Client: The target is an N-end rule aminoacyl transferase C-terminal domain-containing protein from Bacteroidota: MFGPPVYYTADESGFKGPMLDALLSNGFYRMQHHVFTTNHTQFDVNSYMMPVIWLRLELAKVQESKSAQKIRKKCAKLQVTIKPAEITDEIRHLYSLYWEFVPFSTSEQCDEYLHDATLPNPFDSWMIEVRDHERLVAVGYFDKGLNSIAGILNFFDPEYQSYSLGKFLILCKMDHARAIGCSFYYTGYISTATEKFDYKLFPDINAIEVFLPLEKHWVPYTNYDKTMLEQYFFNGLV

The starting design is a 77-residue minibinder: SRLEYLLRLAYMIAQMFRRQLPLSDEQVEEAYREIADFVRENSAGVSDEEFFERLRPVLRELAEKYRKANGVKLIDF

Computed backbone of the complex, before any changes:
Amino acid sequence: MFGPPVYYTADESGFKGPMLDALLSNGFYRMQHHVFTTNHTQFDVNSYMMPVIWLRLELAKVQESKSAQKIRKKCAKLQVTIKPAEITDEIRHLYSLYWEFVPFSTSEQCDEYLHDATLPNPFDSWMIEVRDHERLVAVGYFDKGLNSIAGILNFFDPEYQSYSLGKFLILCKMDHARAIGCSFYYTGYISTATEKFDYKLFPDINAIEVFLPLEKHWVPYTNYDKTMLEQYFFNGLV
Amino acid sequence: SRLEYLLRLAYMIAQMFRRQLPLSDEQVEEAYREIADFVRENSAGVSDEEFFERLRPVLRELAEKYRKANGVKLIDF
């Protein structure tokens, strides 16, 4: 369980449709043009290593919170477009504004999250664009399987901080996943060592599942707390 | 660097020991030093897979050492 990351490179079929569904459900996630599995990460080049717990949202169980309704209302005038993934100069510019805004170290270019220039993209990659008239204000990338989607990256214009565009992108991805008939939206991870990533329990903690690597299955998050989850990891170490 | 990565991992493991056993501040520092020394002495020229296989029993012995040192876990009547 606790050990080195395991990586796979795609064959000619790629990581699409049912193959992506199977990989995600078995605890594998995107790393550039590969998939890997891990129980720990460093969220900042100068920060400590931390344990991670992977999440998915069971879409049929989601009940929309009042906070989600308020975000939808505030963002109602913004235009949302969903299309195959691309990286334009306009998008790179938006990312540079976001990068200067965030209080933690991250890749200086969004390309590093999405592409390996030496390999064709093995994923069925899509994006959400959010515009205020002509102005691009938020972008969210995701990969499609047959029965699931996986979030890759969200970023937004810091001048729109009051709109909660990060959470709005989560809502947009969820809406799209439902519209195309998916059961799951894989939203990323939280950590037992910090609350920094707990916004990923939005929009409905009762619809969140966590991956247990020893059992290789998903369980409702509400059956646990972070103390129990860290004890699980500790028991897997020793 | 790989060494730097493994030392950051050693620190994470020591902080887990602090919370789970638990450890005093002195014991946490000792645990980190022991894991970090193992990393420094045993990681060069060894694949990550083999290194983690060697590390696991070291962590198990270390955890047992501190369970014994810190005394009774439950009180019976």

How does it sit on the target?

Consultant: All the structures and binding outcomes here are computed predictions, not measurements. The binder's first helix supplies most of the interface. Its Tyr5, Arg8, Tyr11 and Met12 meet target loop residues including His40, Tyr48 and Met49, while its Met16, Phe17, Arg19 and Gln20 lie against the target helix bearing Glu230 and Phe234. From the binder's third helix, Arg56 and Arg60 form hydrogen bonds with the backbone at the target's C-terminal end.

Client: What is the predicted effect of F17T on binding?

Consultant: Negative. The binder's Phe17 rests against the target's Phe234 and Val238, and threonine is probably too small and polar to cover that greasy patch. The variant has no reliable pose, so its contacts are unknown. The starting design remains our reference, the best so far.

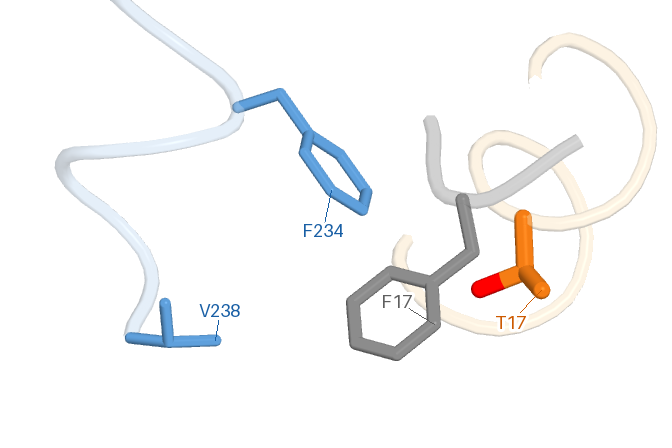
F17T beside target Phe234 and Val238, with the old side chain gray, the new one orange and target residues blue. In every panel, a dashed line is a polar contact in that particular model; the text follows the consensus of the predictions, so the two can differ.

Client: Does Q20V reduce the binder's affinity?

Consultant: No, it raises predicted affinity greatly, and this variant becomes the reference. Gln20 touches the target's Gln231 and Phe234, whereas Val20 touches Glu230 and Phe234. A compact hydrophobic group plausibly suits that aromatic ring better than an amide does. Elsewhere, the binder's Arg19 reaches target Ala193 and its Arg56 gains a hydrogen bond to the backbone of target Val238, although its Phe17 loses touch with that valine.

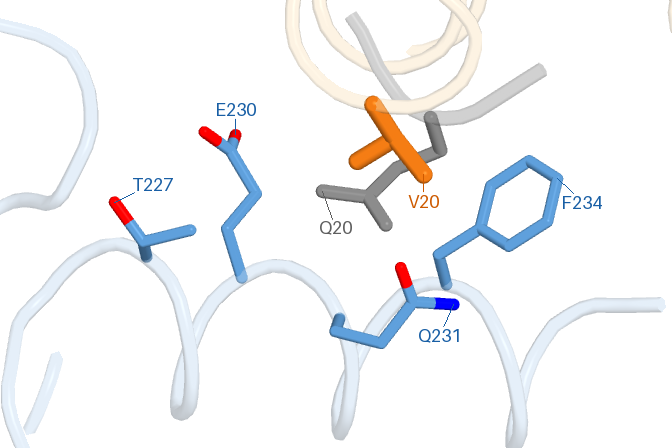
Q20V with target Glu230, Gln231 and Phe234.

Client: Does R8Q loosen the binder's hold?

Consultant: No, the modelled hold is about the same, so the reference keeps Arg8. The arginine lies against the target's Ser47 and Met49, and glutamine retains only Met49. That suggests the positive charge is dispensable here.

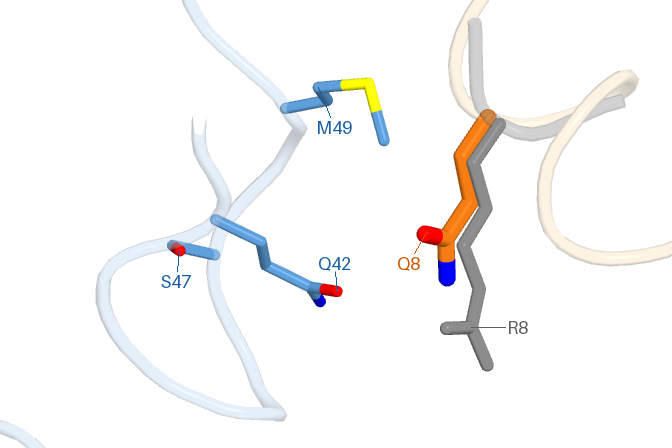
R8Q with target Gln42, Ser47 and Met49.

Client: Does Y5I improve binding, or is it a liability?

Consultant: It's a predicted liability, and Tyr5 stays. The tyrosine forms a hydrogen bond with target His40 and leans on Pro4 and Met49. Isoleucine only grazes Met49, and likely suffers from its shorter reach and lack of a hydroxyl.

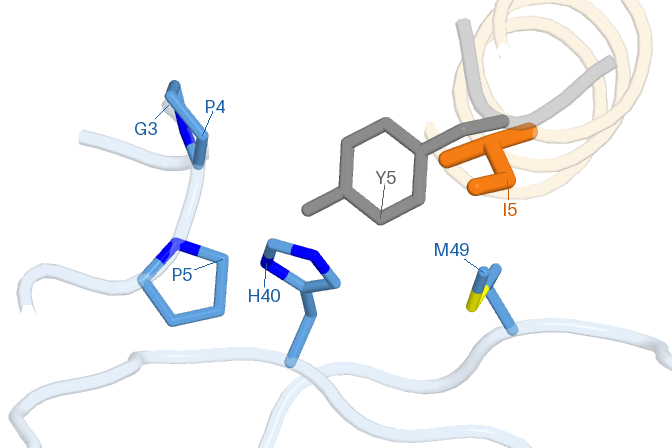
Y5I with target Pro4, His40 and Met49.

Client: Is M16I expected to increase affinity?

Consultant: Yes, a large increase is expected, and the change joins Q20V in the reference. From the binder's first helix, both side chains contact the target's Phe2, Pro51, Glu230 and Phe234, but isoleucine trades Phe233 for Leu237. The binder's Phe17 also regains target Val238. A branched, less flexible side chain may fit this largely hydrophobic pocket more snugly.

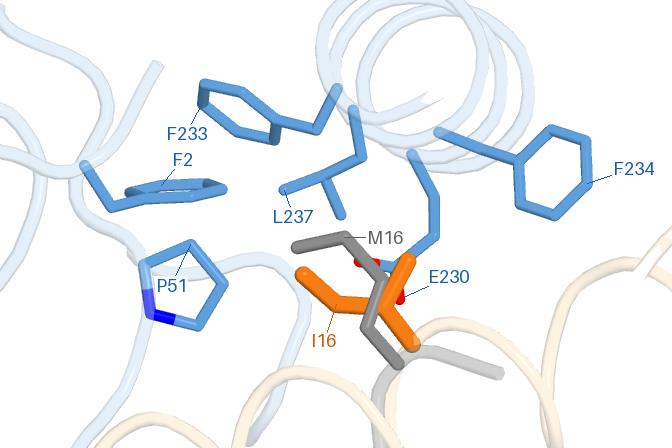
M16I among target Phe2, Pro51, Phe233, Phe234 and Leu237.

Client: True or false: with R8Q+F52M, the binder no longer binds as well as the reference.

Consultant: False; it is predicted to bind better, and both changes carry forward. Gln8 touches target Met49, as Arg8 does. In the third helix, Phe52 only brushes the target's Phe2 and Gly3, and Met52 brushes those and Met1. These contacts don't explain the gain. R8Q alone is neutral on an earlier reference, but F52M has no round to itself, so the credit belongs to the pair.

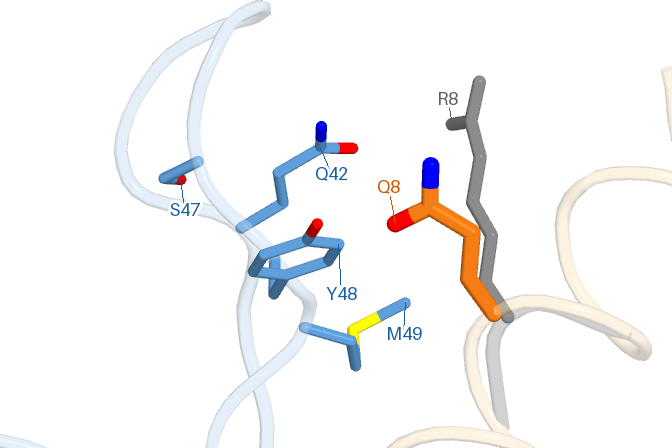
R8Q with target Gln42, Ser47, Tyr48 and Met49.

Client: Briefly, what does I16Y do to binding?

Consultant: The predicted effect is strongly negative, so Ile16 stays. Isoleucine nestles among the target's Phe2, Pro51, Glu230, Phe234 and Leu237, where a bulky ring with a polar tip probably cannot fit. That is an inference, since the tyrosine variant cannot be placed with confidence.

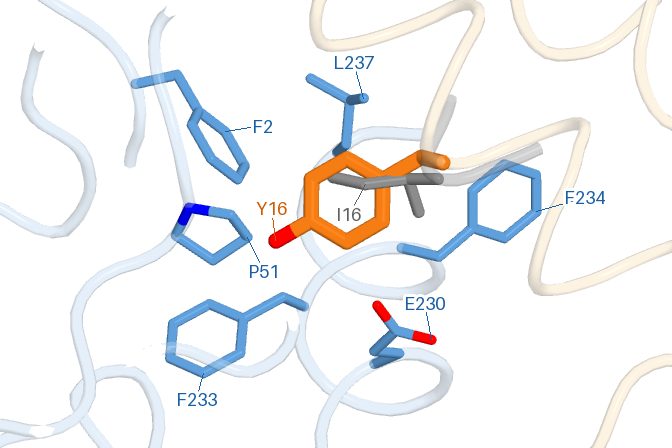
I16Y among target Phe2, Pro51, Glu230, Phe234 and Leu237.

Client: Does R56W reduce affinity?

Consultant: Yes, it sharply reduces computed affinity, and the reference stands. Arg56 lies against target Val238 and donates hydrogen bonds to the backbone of Gly236 and Val238. Tryptophan loses those bonds and merely skims target Met1 and Leu237. Arginine seems well matched to the free backbone oxygens at the end of a helix.

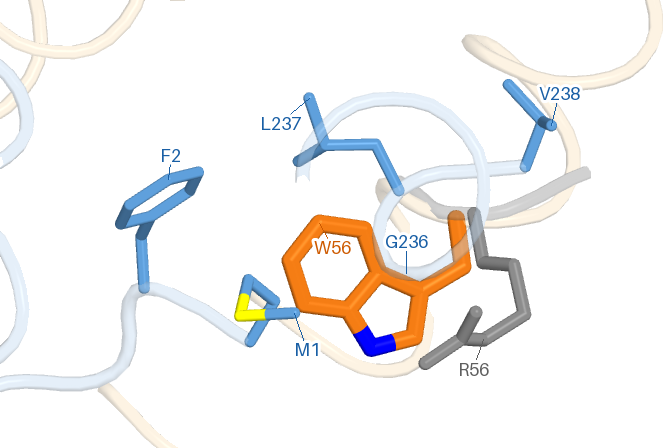
R56W with target Met1, Gly236, Leu237 and Val238.

Client: Does E49I weaken the hold on the target?

Consultant: No, the predicted hold is essentially unaffected, and the change isn't kept. Glu49, in the binder's third helix, scarcely reaches target Pro4, and isoleucine makes no lasting contact. The position appears too peripheral to matter much.

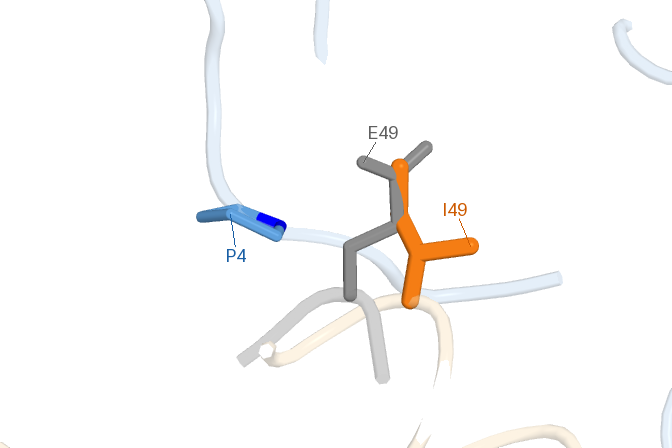
E49I near target Pro4.

Client: Is V20M an improvement or a liability?

Consultant: A liability, as modelled, so Val20 remains. Both side chains contact the target's Glu230, Gln231 and Phe234. With methionine, however, binder Ile16 loses its packing against target Pro51, and binder Arg19 its packing against target Glu230. The longer chain may nudge its neighbours out of place.

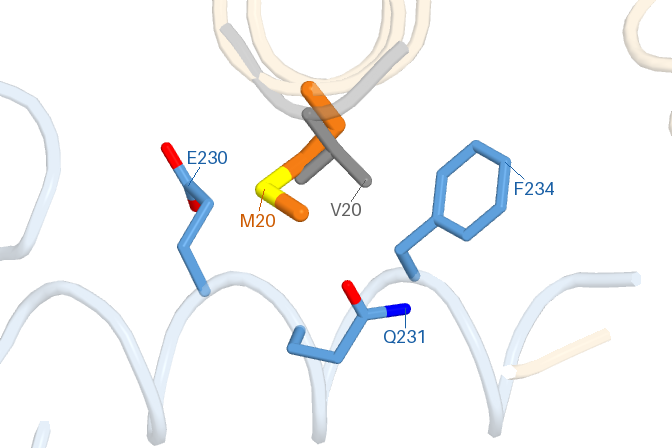
V20M with target Glu230, Gln231 and Phe234.

Client: Is I13W+R56L expected to increase affinity?

Consultant: No; a large decrease is expected, and neither change is kept. In the first helix, Trp13 retains isoleucine's contact with target Leu237 and adds Phe2, while binder Ile16 loses that phenylalanine. Leu56 touches target Leu237 but cannot make arginine's hydrogen bonds to the target backbone. Their loss echoes R56W, though crowding by Trp13 could also contribute, and this round cannot separate the two.

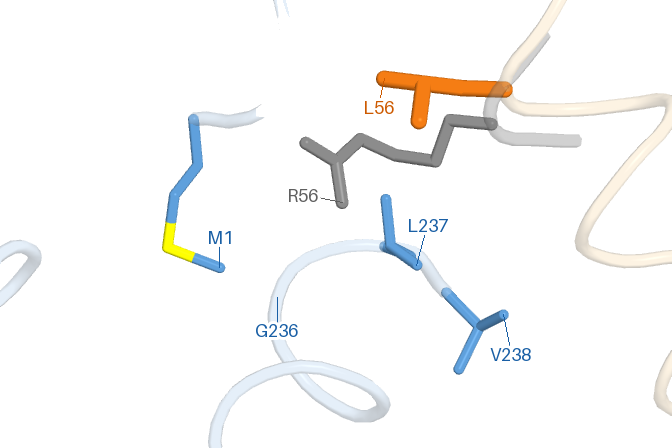
R56L with target Gly236, Leu237 and Val238.

Client: True or false: with Q8F+Y11W, binding falls short of the reference.

Consultant: True, predicted binding is far weaker, and the reference is unchanged. Gln8 and Tyr11 sit against the target's Met49 and Tyr48 respectively. Larger rings might crowd that loop, but there is no trustworthy pose to show it, and neither change can be blamed alone.

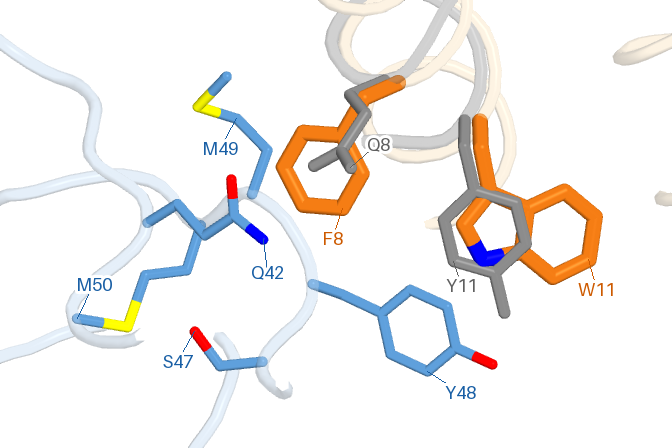
Q8F+Y11W laid onto the earlier design's pose, with target Gln42, Tyr48 and Met49.

Client: What is the computed effect of going back with I16M?

Consultant: Negative. Methionine again contacts target Phe233 in place of Leu237. The binder's Tyr5 gains target Pro4, but its Leu9 loses target His40 and its Val20 loses target Gln231. The preference for isoleucine thus persists alongside Gln8 and Met52, and Ile16 stays.

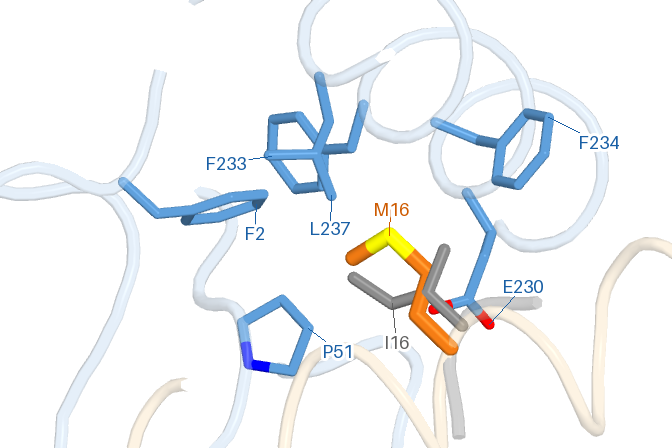
I16M among target Phe2, Pro51, Phe233, Phe234 and Leu237.

Client: Does Y11D+L55F reduce affinity?

Consultant: Yes, it lowers predicted affinity, so both changes are dropped. Tyr11 rests on target Tyr48, which the short, charged aspartate hardly reaches. Position 55, in the binder's third helix, has no stable target contact as either leucine or phenylalanine. Lost aromatic packing is a plausible cause, but Phe55 could also disturb the binder's own fold.

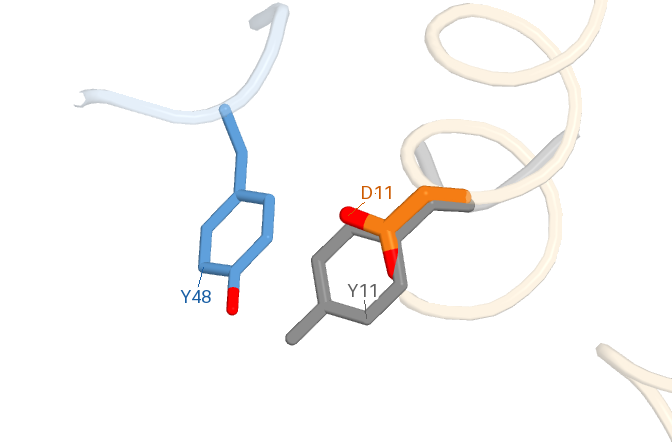
Y11D beside target Tyr48.

Client: Does Y5L reduce how well the binder holds on?

Consultant: Yes, the modelled hold is reduced, and the reference keeps Tyr5. Leucine gives up the hydrogen bond and packing with target His40 and only just reaches Met49. As with isoleucine, hydrophobicity alone seems a poor substitute for tyrosine's ring and hydroxyl.

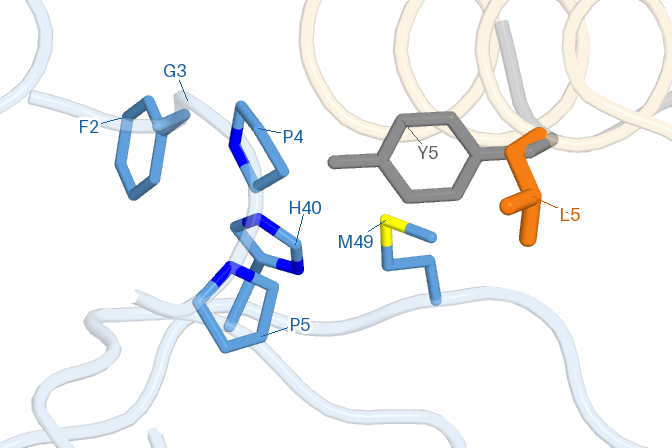
Y5L with target Pro4, His40 and Met49.

Client: Which design ranks best overall?

Consultant: The one carrying R8Q+M16I+Q20V+F52M. Its predicted binding is far better than the starting design's, and its interface is modelled with confidence. Its sequence is: SRLEYLLQLAYMIAQIFRRVLPLSDEQVEEAYREIADFVRENSAGVSDEEFMERLRPVLRELAEKYRKANGVKLIDF

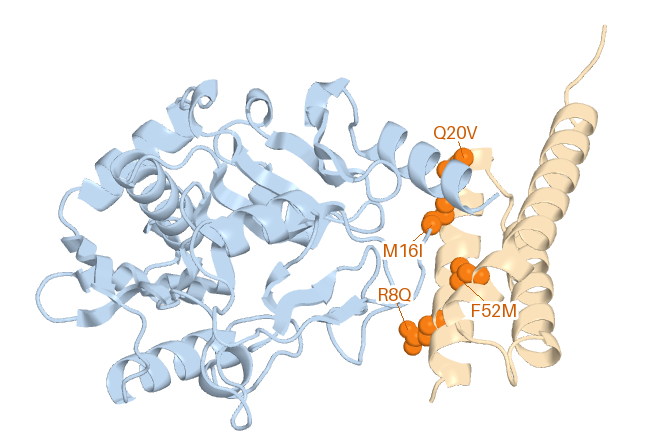
The final complex, with the target pale blue, the binder pale orange and side chains that differ from the start as orange spheres.

Client: So what does this target want from a binder?

Consultant: The predictions favor a hydrophobic face on the first helix, with compact, branched residues at binder positions 16 and 20. Ile16 fits among the target's Phe2, Pro51, Phe234 and Leu237, and Val20 sits against its Phe234. The binder's Met12 also packs broadly, and its Arg19 forms a salt bridge with target Glu230, though neither is varied here.

They also favor keeping the binder's aromatics: Tyr5 for its hydrogen bond to target His40, Phe17 against target Phe234 and Val238, and, less certainly, Tyr11 against target Tyr48. On the third helix, they favor Arg56 for bonding to the target's C-terminal backbone. Binder position 8 accepts arginine or glutamine, and position 49 glutamate or isoleucine.

The changes to avoid in the binder, by these predictions, are longer or bulkier side chains at 16 and 20, aliphatic ones at 5, a small polar one at 17, and hydrophobic replacements for Arg56.